Interviewer: A tryptophan on a beta strand stands out at this site on IraM, an anti-adapter protein from Escherichia coli.

The target sequence is: MKWIVIDTIIQPSCGISFSAIWGNMKMIIWYQSTIFLPPGSIFTPVKSGIILKDKEYPITIYNIAPFNKDLWSLLKSSQGCPP

The starting nanobody, numbered sequentially along its chain, is: QVQLQESGGGLVEAGGSLRLSCLGSGLTISDMVMGWFRQAPGKEREFVASIAPSASIINYADSVKGRFTISRDNAKNTVYLQMSSLKPEDTAVYYCAGFDSDSDAVWGQGTQVTVSS

Here is the predicted structure of the unmutated complex.
């Protein structure tokens, strides 16, 4: 299943990135900041990370959940590590 | 009221070319990831192409690589799909879509492309 990255927030103090993504529905994914997924990126999740441009990148995916506008707005305005 | 409007569809012979346009009306697309999707009768809607807000990242479905070109003109609030070397299997309704983090996805009404053999 391919996902289109809509937007990405990097929280440098935590080493965690948050991306709003679209596939069959809008979701938020939390993942290790070892890779940057800019808006417009297309990736496929796999057991150990993601496939991006036909290349596998091992990254930790911490969570995936349905998009919540209030949470996303908080993440955009946050200067610290979100819960 | 329509926020995305596709145009440029029609009937074309195989090997021909068409240019689709997607105009934002009452909606500014410059900060959105924009995409083209298509749906043939009896099939699921499929991804065709996408373009980042800055146009720095562009993606194509394998079936259209080298034949289709997506572009955007943010001053005209418009996204384009230049289709070349058209094949009968490209026959579908083509939809423009816009995605951002602050709102629901926006879809156009679609424009019919029919490629005759």
């Amino acid at each position: 299943m391919k996902w289109i990255v809509i937007d990405t927030i990097i929280q440098p103090s935590c080493g965690i990135s948050f991306s709003a993504i679209w596939g069959n529905m809008k979701m938020i994914i939390w993942y290790q900041s070892t890779i940057f997924l800019p808006p417009g990126s297309i990736f496929t999740p796999v057991k150990s990370g993601i496939i991006l441009k036909d290349k596998e990148y091992p990254i930790t995916i911490y969570n995936i959940a349905p998009f919540n506008k209030d949470l996303w707005s908080l993440l955009k305005s946050s200067q610290g590590c979100p819960p | 009221q329509v926020q995305l409007q596709e145009s440029g569809g029609g009937l074309v012979e195989a090997g021909g070319s068409l240019r689709l346009s997607c105009l934002g009306s009452g909606l500014t697309i410059s900060d959105m990831v924009m995409g083209w999707f298509r749906q043939a009768p009896g099939k699921e809607r499929e991804f065709v192409a996408s373009i980042a807000p800055s146009a720095s990242i562009i993606n194509y479905a394998d079936s259209v690589k080298g034949r289709f070109t997506i572009s955007r003109d943010n001053a005209k609030n418009t996204v384009y799909l230049q289709m070349s070397s058209l094949k009968p299997e490209d026959t579908a309704v083509y939809y423009c879509a816009g995605f951002d983090s602050d709102s629901d996805a926006v879809w156009g009404q679609g424009t019919q492309v029919t490629v005759s053999s």

What evidence do we have?

Designer: Every structure and outcome here is computed, and none is confirmed by experiment. Initially, binder F99 and W107 rest against that tryptophan, target W22. Binder V33 and F47 cover nearby hydrophobic residues, while the CDR3 loop makes backbone hydrogen bonds with target K26.

Interviewer: Does V33->M with D102->Y weaken or strengthen the association?

Designer: It weakens it, in the prediction. Binder V33 originally sits against target I6, P39 and G40, and binder D102 forms a salt bridge with target K76. The variant has no reliable pose, and either larger side chain could be responsible.

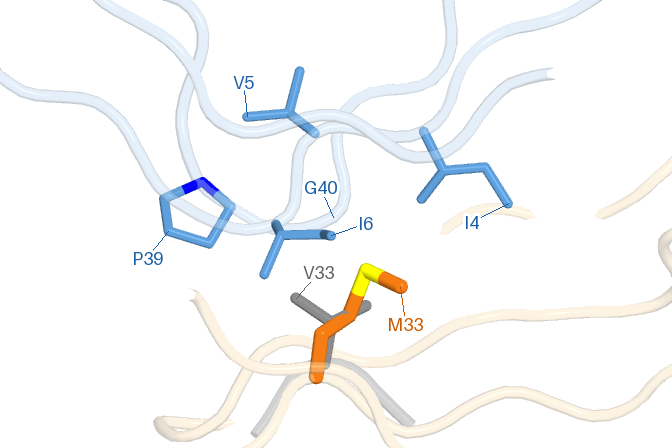
V33->M near target I6, P39 and G40, with the old side chain gray, the new one orange and target residues blue. Here and below, any dashes link polar atoms that lie close in one sampled model; the discussion ignores those that don't recur across predictions.

Interviewer: Is the variant with I58->T, N59->D and S101->V worth pursuing?

Designer: Yes, it is predicted to bind better and becomes the current lead. In CDR2, D59 gains a salt bridge with target K53, which binder T58 grazes, and its hydrogen bond shifts from the backbone of target G40 to that of I42. In CDR3, V101 gives up hydrogen bonds to target D7 and W72 but lies against F67 and W72. Both charge pairing and hydrophobic contact plausibly help, though neither is isolated.

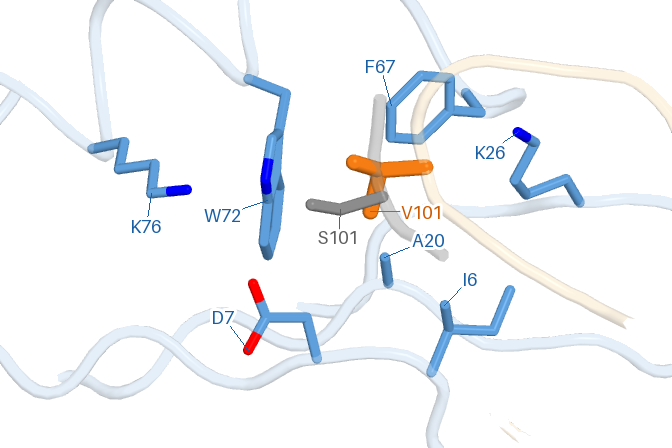
S101->V beside target D7, K26, F67 and W72.

Interviewer: Does combining V33->M, D59->F and F99->I outperform the current lead?

Designer: No, its modelled binding is far worse, with no dependable pose. Phenylalanine cannot keep binder D59's salt bridge to target K53, and the other changes both alter side chains touching target I6. Their effects cannot be separated.

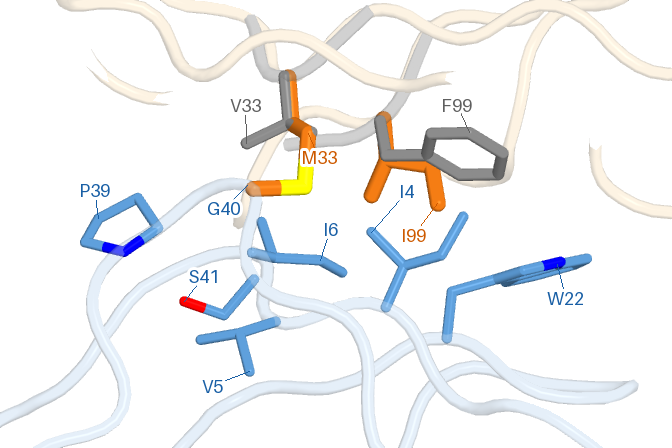
V33->M and F99->I, laid onto the earlier design's pose, near target I6, W22 and P39.

Interviewer: What does I57->V do to the association?

Designer: It is predicted to strengthen it, and is carried forward. This CDR2 residue keeps its contact with target P38 and adds S41. Being one carbon smaller may let it settle closer.

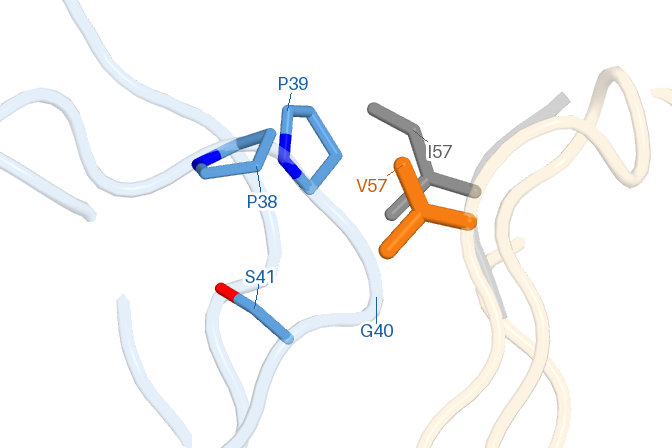
I57->V beside target P38 and S41.

Interviewer: Is A52->S with D59->Y and V101->T worth taking further?

Designer: No, computed binding is far worse. The pose is uncertain, but tyrosine removes the charge facing target K53, threonine adds a hydroxyl where valine meets target F67 and W72, and serine adds another near target P39. Any of these might cost.

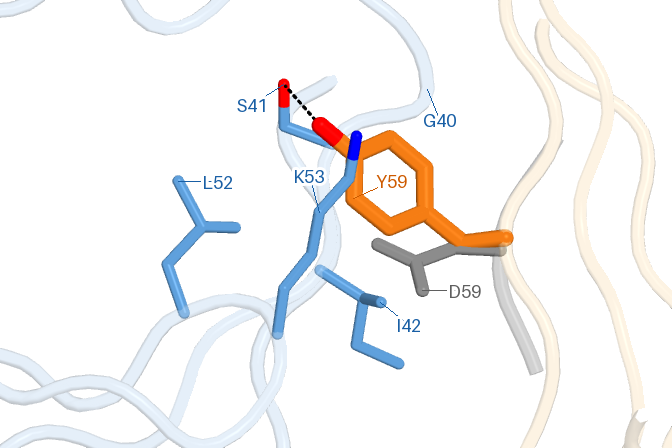
D59->Y near target I42 and K53.

Interviewer: Does D102->R beat the current lead?

Designer: No, it is predicted to underperform. Binder D102 only brushes target K26 and K69, and arginine retains just the light touch on K26. A positive charge may be unwelcome between those lysines.

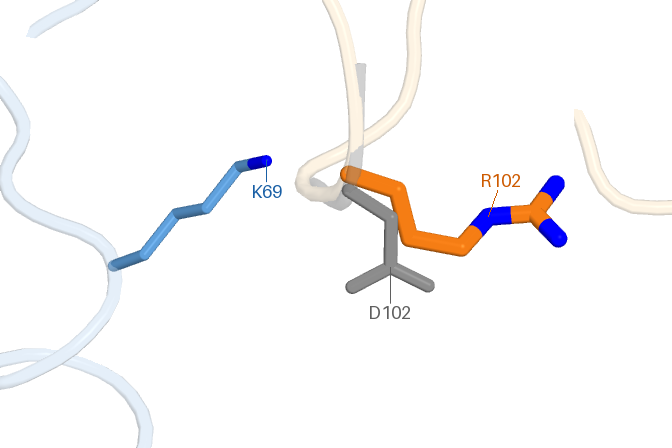
D102->R near target K69.

Interviewer: Does F99->L tighten or loosen the association?

Designer: It loosens it, according to the model. Leucine in this CDR3 position meets target I4, I6 and W22 just as phenylalanine does, so those contacts don't explain the result. Elsewhere, binder V57 loses target S41.

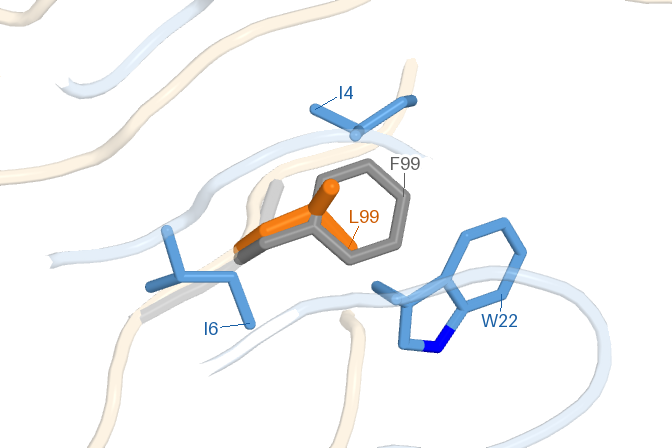
F99->L beside target I4, I6 and W22.

Interviewer: Is F99->I with D100->S worth keeping?

Designer: Yes, predicted binding improves, and both join the current lead. Binder I99 keeps target I6 and W22 while exchanging I4 for K26, and binder S100 preserves the backbone hydrogen bond to that lysine. Binder A97 also reaches target W22, and binder D102 pairs with target K69, suggesting that the whole loop sits better.

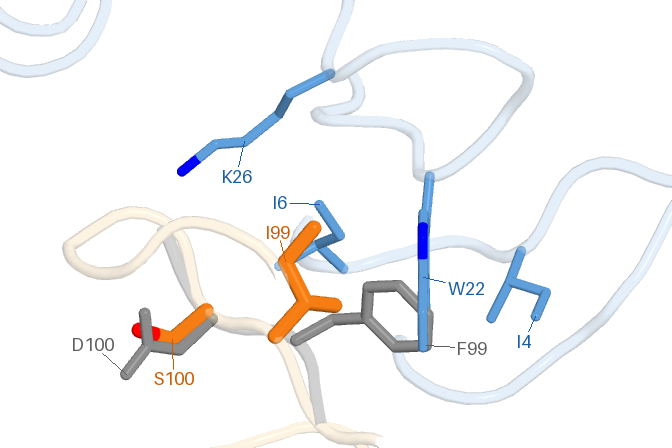
F99->I and D100->S near target I6, W22 and K26.

Interviewer: Does P53->Y outperform that design?

Designer: No, it is expected to bind worse. In CDR2, tyrosine presses on target P39 where proline only skims it, but binder V57 loses target S41. Proline may help hold the loop's shape.

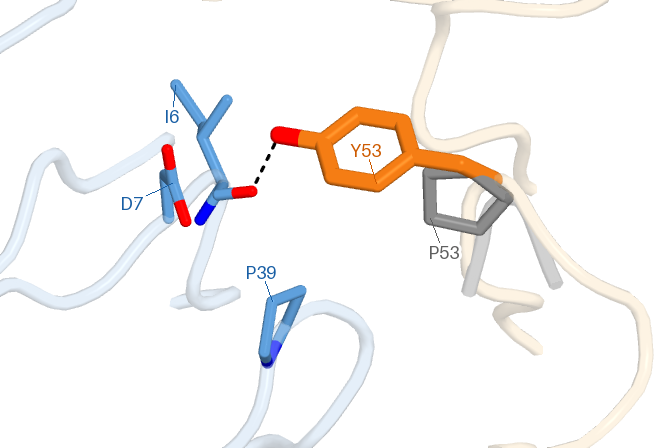
P53->Y near target I6, D7 and P39.

Interviewer: Does V33->I weaken or strengthen binding?

Designer: It weakens predicted binding. This CDR1 residue keeps target I6 but trades G40 for P39. The extra carbon may fit poorly in a space suited to valine.

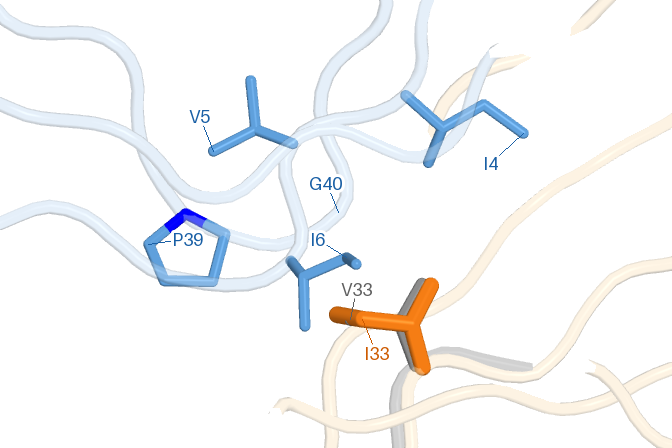
V33->I beside target I6, P39 and G40.

Interviewer: Is there promise in P53->Y, A55->G and D102->R together?

Designer: No, the variant is modelled to bind far worse. Binder Y53 gains a hydrogen bond to target D7, and binder position 55 makes no lasting contact either way. Arginine forfeits the salt bridge to target K69, a plausible cost, although the tyrosine is also unfavorable alone.

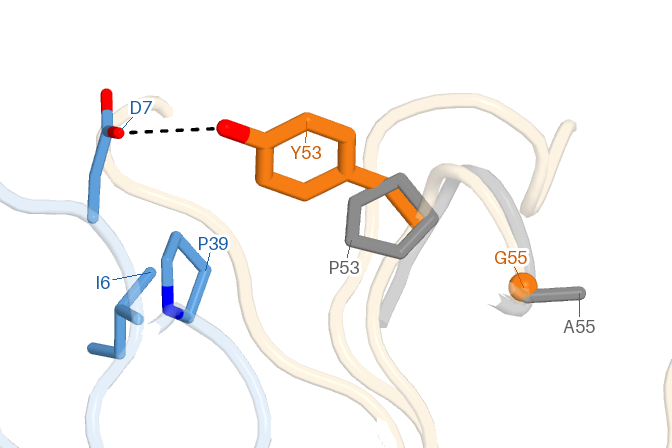
P53->Y and A55->G with target I6, D7 and P39.

Interviewer: Does A52->G do better than the current lead?

Designer: Yes, it outperforms in the prediction and is kept. Alanine in this CDR2 position leans on target P39, whereas glycine only grazes P39 and G40. Removing the methyl may let others settle: binder V33 regains target P39, and binder T58 makes a backbone hydrogen bond with target K53, although binder W107 leaves target W22.

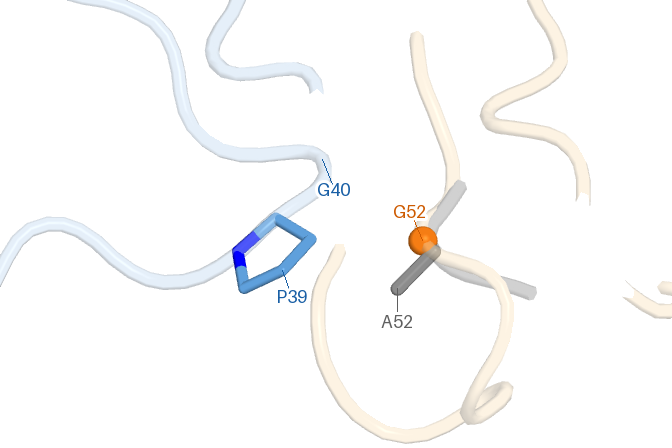
A52->G beside target P39 and G40.

Interviewer: How do P53->S, G98->L and S100->G affect the association?

Designer: Together they greatly weaken it in the model. Binder S53 still brushes target P39, and binder G100 keeps its bond to target K26, but binder L98 loses glycine's light touch on target W22. The salt bridge to target K53 disappears, as do binder A97's contact with target W22 and binder I99's with target K26. Altering glycines and a proline may reshape both loops.

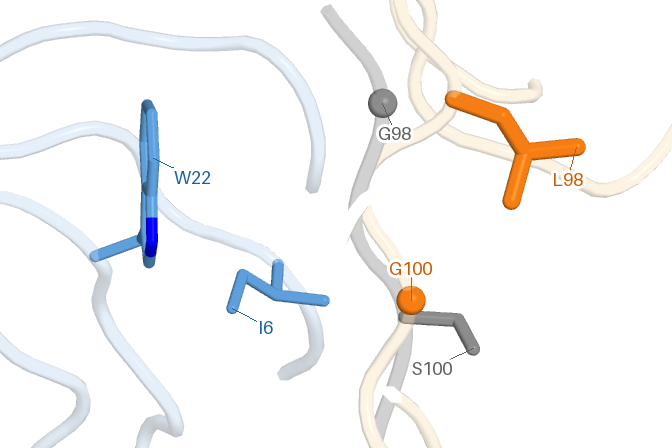
S100->G and G98->L near target I6 and W22.

Interviewer: Is S100->F worth pursuing?

Designer: No, it is predicted to bind worse. Phenylalanine hardly reaches target I6 and K26, and serine's backbone hydrogen bond to K26 is lost, along with binder D102's salt bridge to target K69. The ring probably displaces the loop.

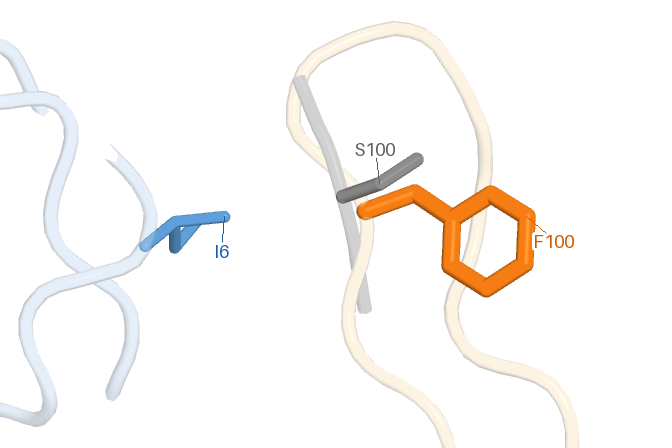
S100->F near target I6.

Interviewer: Does V33->I with A105->N outperform the current lead?

Designer: No, its computed binding falls far short. Binder I33 keeps valine's partners, but in CDR3, N105 only skims target W22, where alanine sits snugly. Binder V101 also loses its backbone bond to target K26. A polar amide may suit the tryptophan poorly, though V33->I is already unfavorable alone.

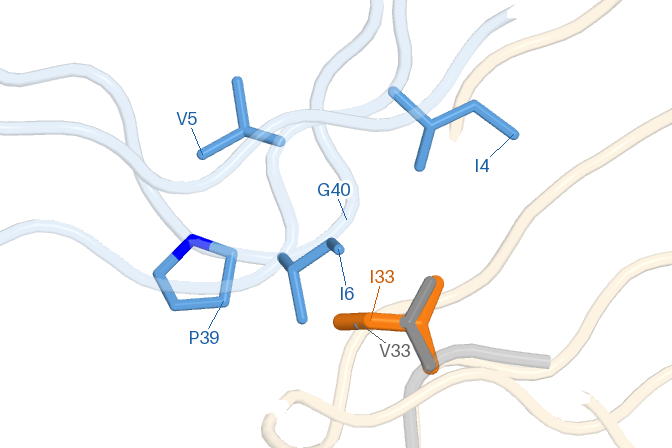
V33->I near target I6, P39 and G40.

Interviewer: On the current lead, does D102->R alone weaken or strengthen the association?

Designer: It sharply weakens the predicted association, leaving no trustworthy pose. Binder D102 now has a salt bridge with target K69, so reversing its charge probably turns attraction into repulsion.

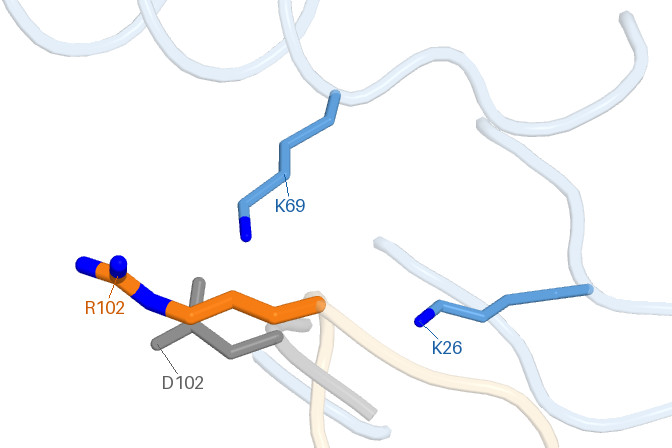
D102->R, laid onto the earlier design's pose, near target K26 and K69.

Interviewer: Is the reversal I99->F worth pursuing?

Designer: Not for binding, which is predicted to be about the same, so I99 stays. Both side chains cover target I6 and W22, with phenylalanine reaching I4 instead of K26. This hints that D100->S matters in the earlier pair, though the background now differs.

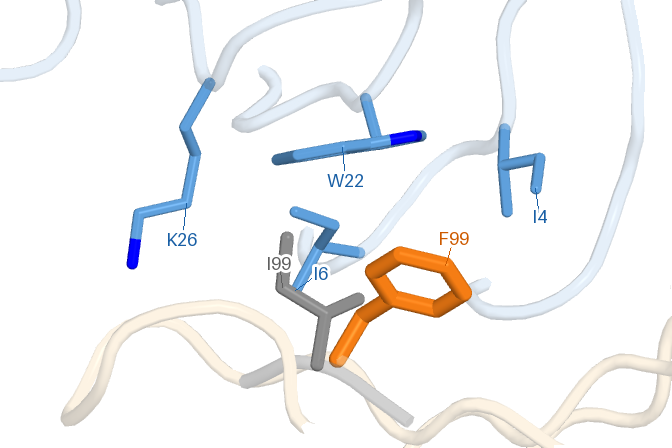
I99->F beside target I4, I6, W22 and K26.

Interviewer: Does the variant with D59->E, D102->N and D104->E outperform the current lead?

Designer: No, it is expected to underperform. Binder E59 keeps the salt bridge to target K53 but loses the hydrogen bond to target I42's backbone. Neutral binder N102 cannot form a salt bridge with target K69, and binder E104 loses a faint contact with target K26. No single change can be blamed.

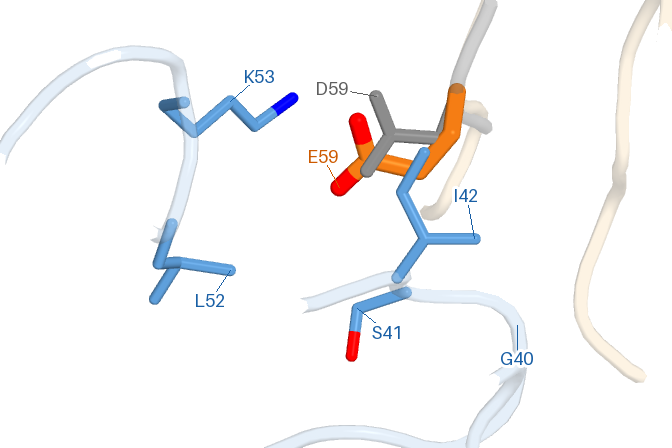
D59->E near target S41, I42 and K53.

Interviewer: Which design comes out best overall?

Designer: The one carrying A52->G, I57->V, I58->T, N59->D, F99->I, D100->S and S101->V. Its predicted binding is far better than the starting design's, with moderate confidence in the interface.

Its sequence is: QVQLQESGGGLVEAGGSLRLSCLGSGLTISDMVMGWFRQAPGKEREFVASIGPSASVTDYADSVKGRFTISRDNAKNTVYLQMSSLKPEDTAVYYCAGISVDSDAVWGQGTQVTVSS

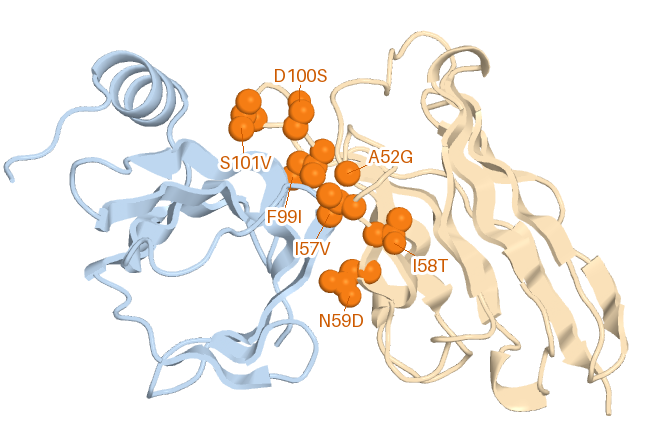
The whole final complex, with the target pale blue, the binder pale orange and side chains that differ from the start as orange spheres.

Interviewer: What does this target want from a binder?

Designer: The predictions favor closely fitted hydrophobic contacts: binder V33 on target I6, binder F47 on target I4 and I42, and binder V101 on target F67 and W72. Target W22 is served by isoleucine or phenylalanine at binder 99, with alanines at 97 and 105.

They also favor aspartates at binder 59 and 102, facing target K53 and K69, and a CDR3 backbone that hydrogen-bonds to target K26. Smaller residues suit CDR2, with glycine at 52 and valine at 57 alongside the original P53.

In the binder, they disfavor enlarging V33, leucine at 99, aromatic rings at 53 or 100, and especially arginine at 102, beside the target's lysines.